# Tuning a helical minibinder to a subtilisin inhibitor domain

The target is a subtilisin inhibitor domain-containing protein from Actinophytocola. Its binding site combines a helical surface with neighboring loops, and the binder is a helical protein of 64 residues.

Target sequence: MNLTRIGGALLAAALPFAVTGVASASTSTSLTLTLSSPDGVEEVVELECDPPGGSHPNAKSACVELHMAQGDFDKLADHQPSASCTMEYRPLTAEARGTWHGNPADWRHEFGNDCTLRAATGSVFRF

Starting binder: QKMSAEEYLEFFEEYGLEEYLQELAEEYGFELSYYDFYDLFYKFYENEVTSYEEVKEIFEEYIQ

All structures and binding effects here are computed estimates that only experiments could confirm. Each round alters the reference, meaning the best design so far, and is judged against it.

## The edge at target Met68 and His79

Round 1 combines Gln22Glu and Tyr42Gly, and the variant is predicted to bind more strongly. Binder position 22 has no lasting target contact either way. Tyr42 lay against target Met68 and His79, hydrogen bonding to the latter, whereas glycine only grazes Met68. Binder Tyr45 now reaches His79, perhaps using the vacated space. Both changes carry forward.

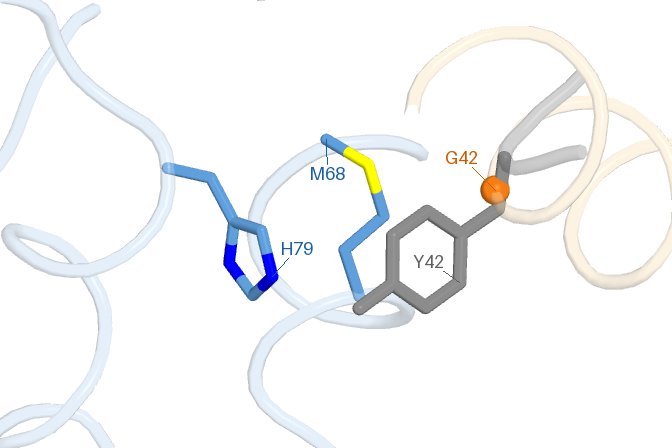
Tyr42Gly beside target Met68 and His79, with the old side chain gray, the new residue orange and target residues blue. The close-ups each come from a single predicted structure, whose polar contacts are dashed; the discussion ignores those that don't recur across predictions.

## Helix 1 charges and helix 3 aromatics

With Glu6Gln and Glu18Leu in round 2, predicted engagement fades sharply. Gln6 trades a salt bridge to target Arg126 for hydrogen bonds to target Asn58 and Ser123. Leu18, being uncharged, cannot keep the salt bridge to target Lys60. The pose also shifts, so neither lost charge can be blamed alone.

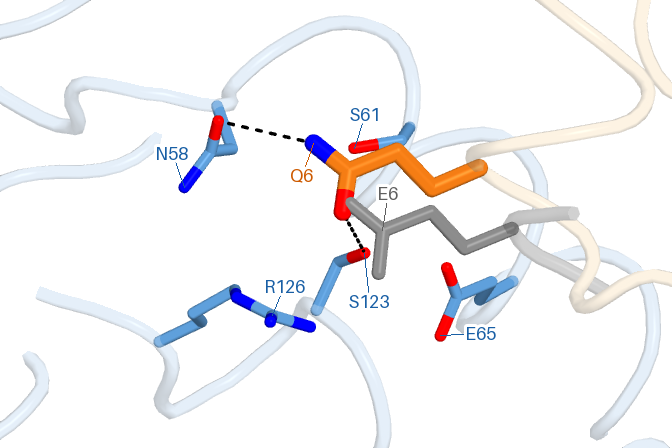
Glu6Gln near target Asn58, Ser61, Ser123 and Arg126.

Round 3 brings Tyr34Met and Tyr38Leu, and a large decrease in computed binding. Tyr34 covered target Asp50, Pro51 and Pro52. Tyr38 touched target Cys49, Cys63, Val64 and His67 and hydrogen bonded to the Cys49 backbone. Without these broad rings, the binder cannot be placed reliably.

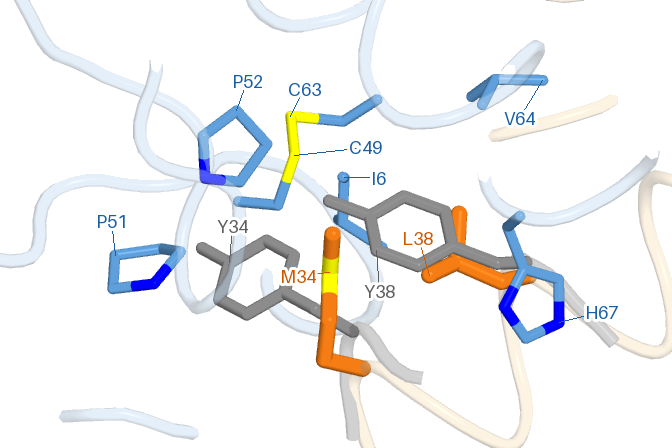
Tyr34Met and Tyr38Leu near target Cys49, Pro51, Pro52, Val64 and His67.

In round 4, Lys2Arg and Glu6Arg probably leave recognition intact, and the reference stays. Binder position 2 still only brushes target Pro81. Arg6 keeps contact with target Ser61 but puts a positive charge beside target Arg126, suggesting that the former salt bridge is dispensable.

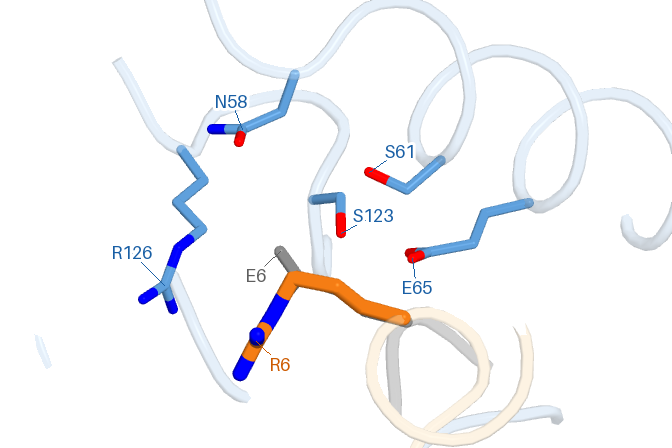
Glu6Arg near target Asn58, Ser61 and Arg126.

Round 5 introduces Tyr34Arg and Tyr35Arg, and predicted affinity worsens greatly. Arg34 retains the target prolines but loses Asp50. Arg35 gains a salt bridge to target Asp50 and a hydrogen bond to target His101, while binder Phe41 leaves target Met68. The new polar bonds may not repay the cost of partly burying charged groups.

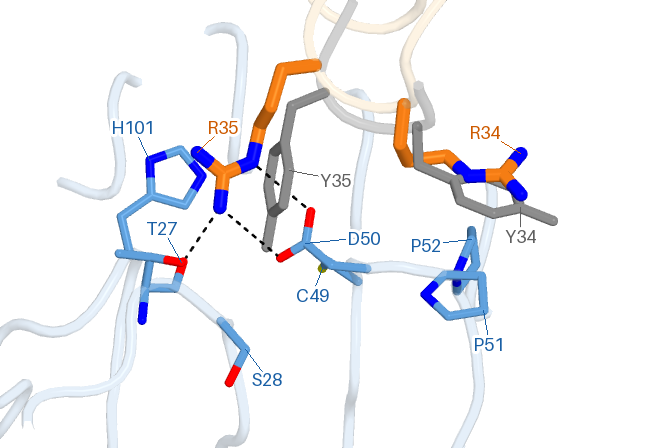
Tyr34Arg and Tyr35Arg near target Asp50, Pro51, Pro52 and His101.

With Glu6Lys, Tyr34Asp and Phe41Leu in round 6, modelled affinity is higher. Lys6 gives up target Arg126 and Ser61 and hydrogen bonds to Asn58. The smaller Asp34 releases target Pro52, and Leu41 keeps target Val64 but not Met68. Binder Tyr38 gains target Pro52 and Lys60, and binder Leu9 gains Val64. Smaller neighbors may let these residues settle in, though no change is isolated. This becomes the reference.

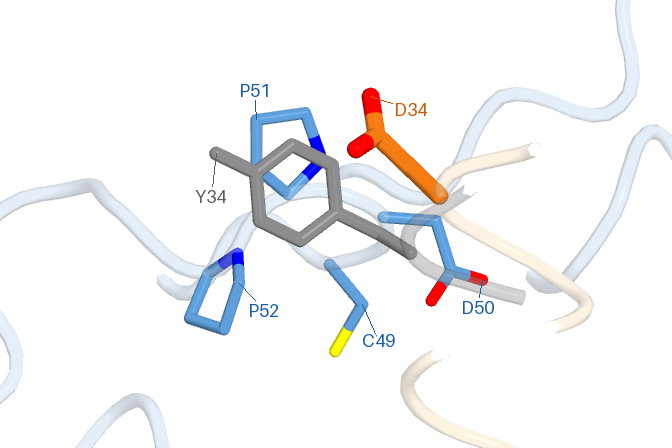
Tyr34Asp beside target Asp50, Pro51 and Pro52.

## The periphery and the surface from target Asp50 to His67

Round 7 tries Glu7Gln and Leu32Met, and the variant is predicted to bind no differently. Neither binder position holds a lasting target contact before or after, which probably explains the tolerance. The reference stands.

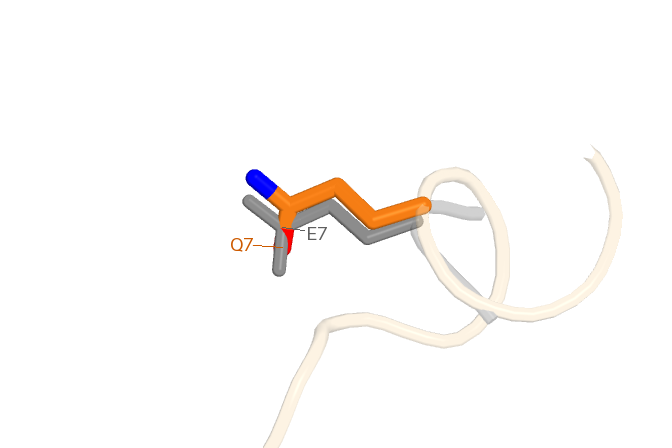
Glu7Gln, with no target residue close enough to draw.

Under Ala5Tyr, Glu13Trp and Tyr38Gly in round 8, predicted engagement collapses. Ala5 touched target Glu65, Glu13 paired with target Lys60, and Tyr38 spanned target Pro51, Pro52 and Lys60. No trustworthy complex emerges. Added bulk, a lost charge and the missing ring could each contribute.

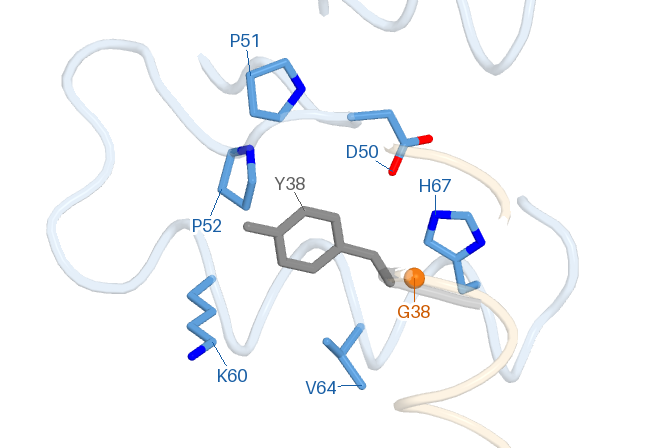
Tyr38Gly laid onto the earlier pose, near target Pro51, Pro52, Lys60 and Val64.

Round 9 pairs Tyr35Gln with Glu46Asp, and computed binding drops steeply, leaving no dependable pose. Tyr35 rested against target Asp50, His67 and His101, while Glu46 merely skimmed target Met68. Losing the ring, a flat surface well suited to histidine neighbors, is the likelier cause.

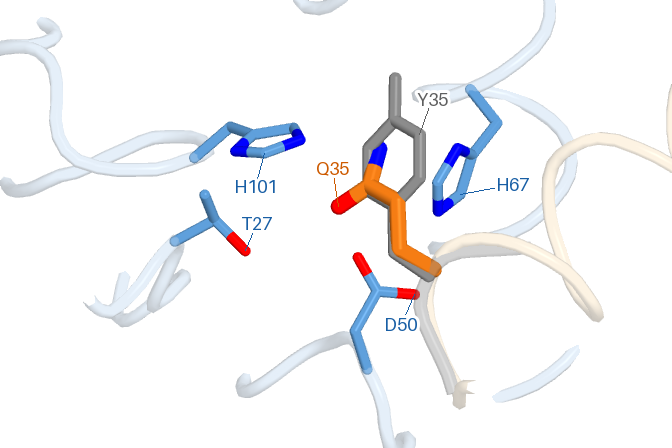
Tyr35Gln laid onto the earlier pose, near target Asp50, His67 and His101.

In round 10, Asp34Tyr and Tyr35Ser probably impair recognition. Tyr34 regains target Pro52, while binder Tyr38 loses Pro52 and Lys60 but recovers its Cys49 backbone bond. Ser35 hydrogen bonds to target His67 yet seems too short to cover Asp50 and His101.

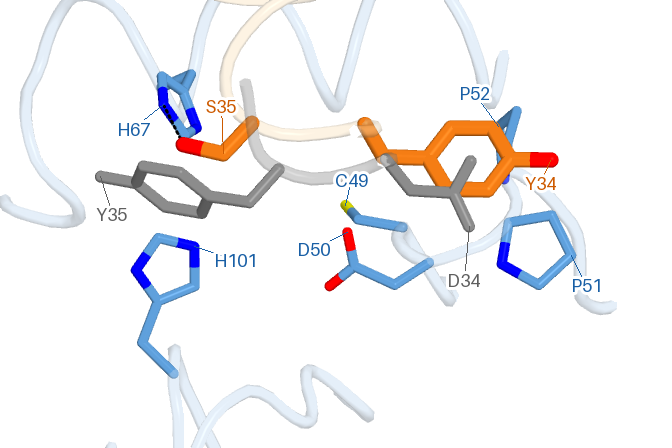
Asp34Tyr and Tyr35Ser near target Asp50, Pro51, Pro52, His67 and His101.

Round 11 makes Lys6Arg and Leu9Phe, and predicted affinity worsens severely, with no reliable placement. Lys6 bonded to target Asn58, and Leu9 nestled among target Lys60, Ser61 and Val64. Arginine at position 6 was tolerated in round 4, so the rigid phenylalanine ring is the main suspect.

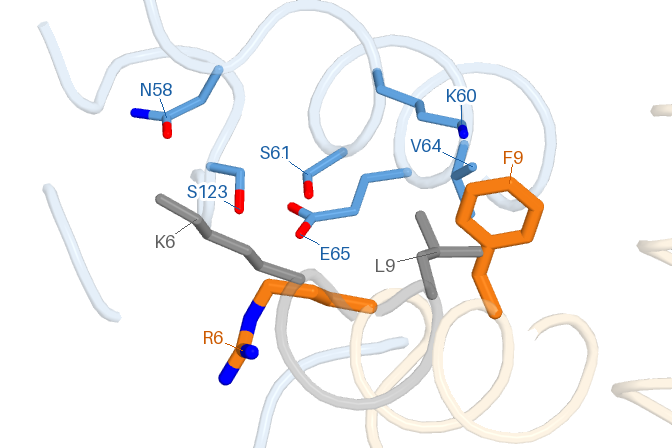
Lys6Arg and Leu9Phe near target Asn58, Lys60, Ser61 and Val64.

With Ala5Met, Tyr38Phe and Asp39Asn in round 12, modelled affinity is much lower. Met5 extends from target Glu65 to Ser61 and Val64. Phe38, lacking the hydroxyl, leaves target Pro51 and gains Val64 and His67, and Asn39 keeps the His67 hydrogen bond. However, binder Glu13 loses target Lys60 and binder Tyr35 loses target Asp50. Modest substitutions can apparently disturb contacts elsewhere.

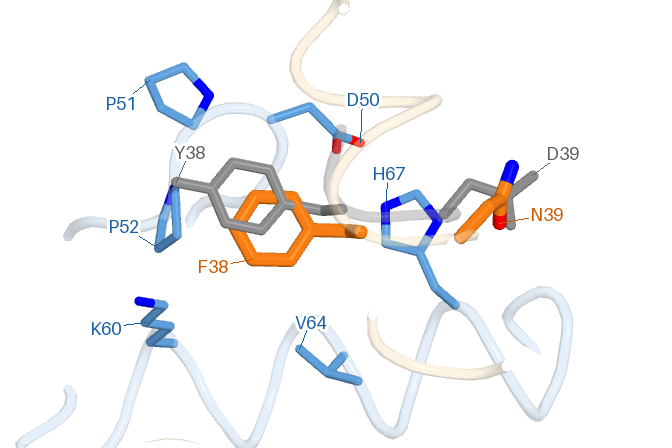
Tyr38Phe and Asp39Asn near target Pro51, Pro52, Lys60, Val64 and His67.

## Along the target helix

Round 13 joins Ala5Val with Glu46Ile, and the variant is predicted to bind more strongly. Val5 adds target Ser61 and Val64 to alanine's Glu65 contact. Ile46 rests against target Met68 and His79, where glutamate hardly reached. Binder Tyr45 gains a hydrogen bond to the His79 backbone, and binder Tyr38 gains Val64. Compact nonpolar side chains plausibly fill both spots, and the pair is carried forward.

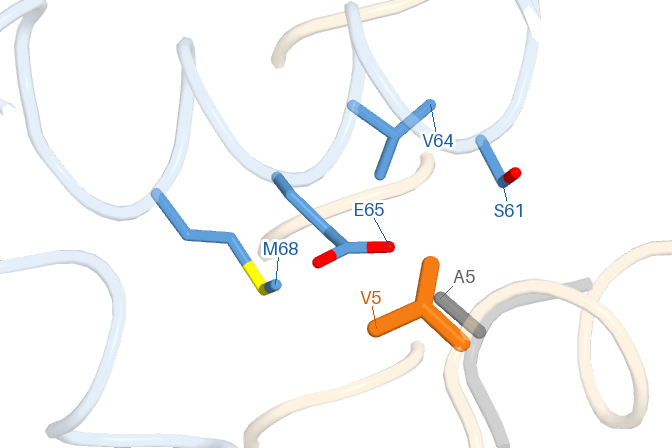
Ala5Val beside target Ser61, Val64, Glu65 and Met68.

With Leu9Phe, Glu13Ile and Glu18Val in round 14, expected engagement falls dramatically. Phe9 retains target Lys60 but loses Ser61 and Val64. Ile13 and Val18 abandon their salt bridges to Lys60 and find no replacement contacts. Both fit and charge pairing appear to suffer.

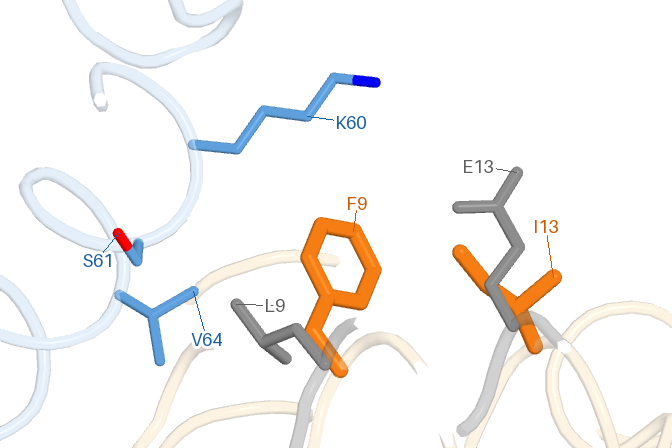
Leu9Phe and Glu13Ile near target Lys60, Ser61 and Val64.

Round 15 tests Lys2Val and Leu9Trp, and computed binding decreases greatly. Binder position 2 still just skims target Pro81. Trp9 touches target Lys60 and Val64 but loses Ser61. Binder Glu13 and Glu18, though unchanged, both lose their Lys60 salt bridges, suggesting that the large ring disrupts the arrangement around that lysine.

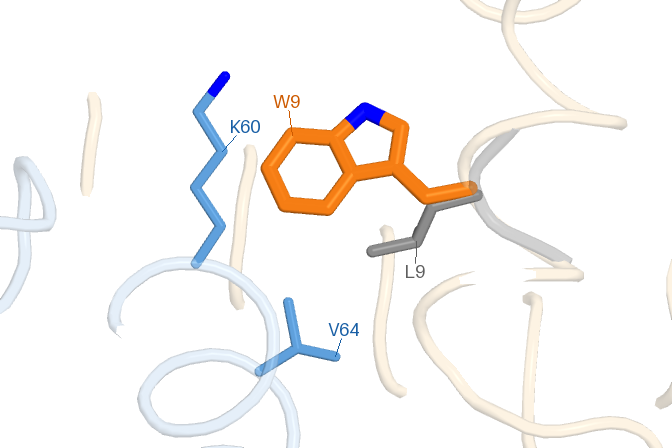
Leu9Trp beside target Lys60 and Val64, with the old binder laid onto the new pose.

## The binder's N-terminus and helix 3

In round 16, Gln1Arg and Asp39Gly probably leave recognition unchanged, so the reference holds. Arg1 loses faint contacts with target Pro81 and Ser82, and Gly39 gives up the hydrogen bond to target His67. That bond may matter little, or a new one from binder Lys2 to the target His79 backbone may compensate.

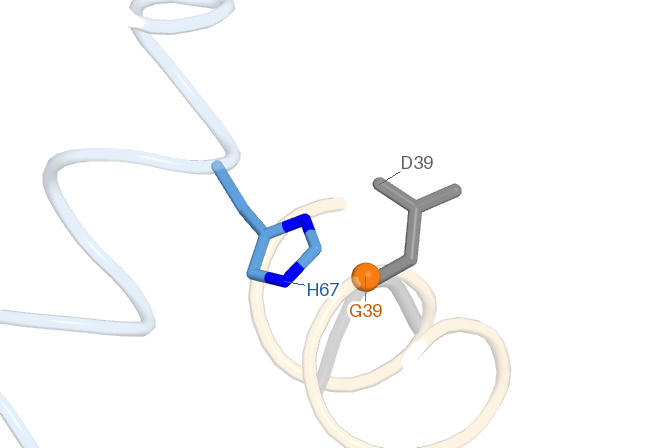
Asp39Gly beside target His67.

Round 17 applies Gln1Asn and Asp34Tyr, and predicted affinity is maintained, with no new reference. Asn1 only grazes target Ser82, and Tyr34 touches target Asp50 and Pro51 as aspartate did. This tolerance points to Tyr35Ser as the likelier problem in round 10.

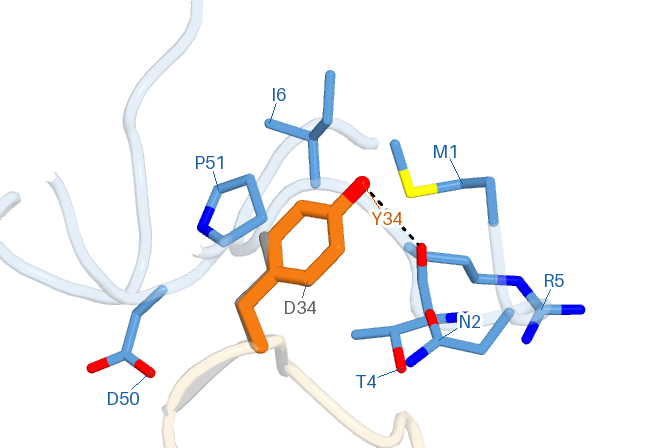
Asp34Tyr near target Asp50, Pro51 and the target's N-terminal residues, with the old binder laid onto the new pose.

With Gln1Leu and Leu41Lys in round 18, modelled affinity is far lower, and the pose becomes uncertain. Gln1 hardly reached the target and has tolerated other replacements. Leu41 lay against target Val64, so a charge beside that nonpolar side chain is the more plausible cause.

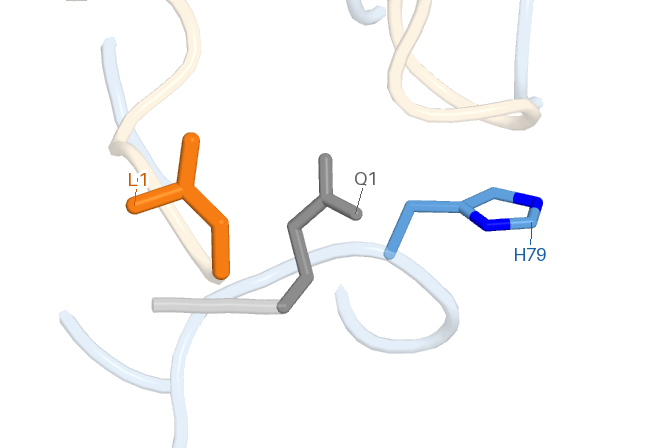
Gln1Leu laid onto the earlier pose, near target His79.

Round 19 combines Met3Leu and Asp34Leu, and the variant is predicted to bind about as before, so neither is kept. Binder position 3 still only brushes target Pro81. Leu34 preserves the contacts with target Asp50 and Pro51, which seem not to require a particular chemistry.

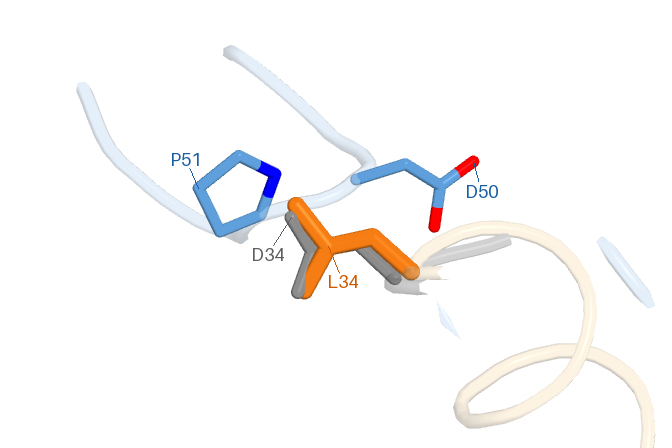
Asp34Leu beside target Asp50 and Pro51.

## What this target wants from a binder

The best design comes from round 13 and carries Ala5Val, Glu6Lys, Gln22Glu, Tyr34Asp, Phe41Leu, Tyr42Gly and Glu46Ile. It is predicted to bind far better than the start, with a confidently modelled interface.

Final binder: QKMSVKEYLEFFEEYGLEEYLEELAEEYGFELSDYDFYDLLGKFYINEVTSYEEVKEIFEEYIQ

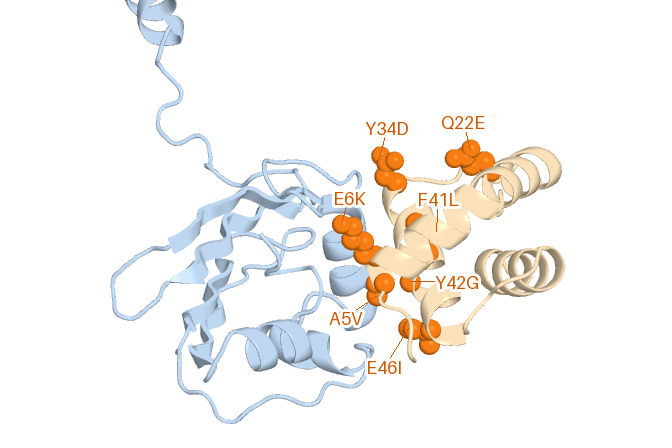
The final complex, with the target pale blue, the binder pale orange and side chains that differ from the start as orange spheres.

The predictions favor compact nonpolar side chains around target Val64, supplied by binder Val5, Leu9 and Leu41, and acidic partners for target Lys60, supplied by binder Glu13 and Glu18. They favor tyrosine at binder position 35, against target Asp50, His67 and His101, and at 38, against target Pro52, Lys60 and Val64. Binder Tyr45 and Ile46 cover target Met68 and His79, with glycine at 42 possibly making room.

The binder's first three residues and positions 7 and 32 look permissive. Position 34 accepts aspartate, tyrosine or leucine, and position 6 need not pair with target Arg126.

Because changes came in groups, individual effects remain inferences. Still, the predictions argue against aromatic bulk at binder position 9, charge at 41, nonpolar replacements at 13 and 18, and giving up either Tyr35 or Tyr38.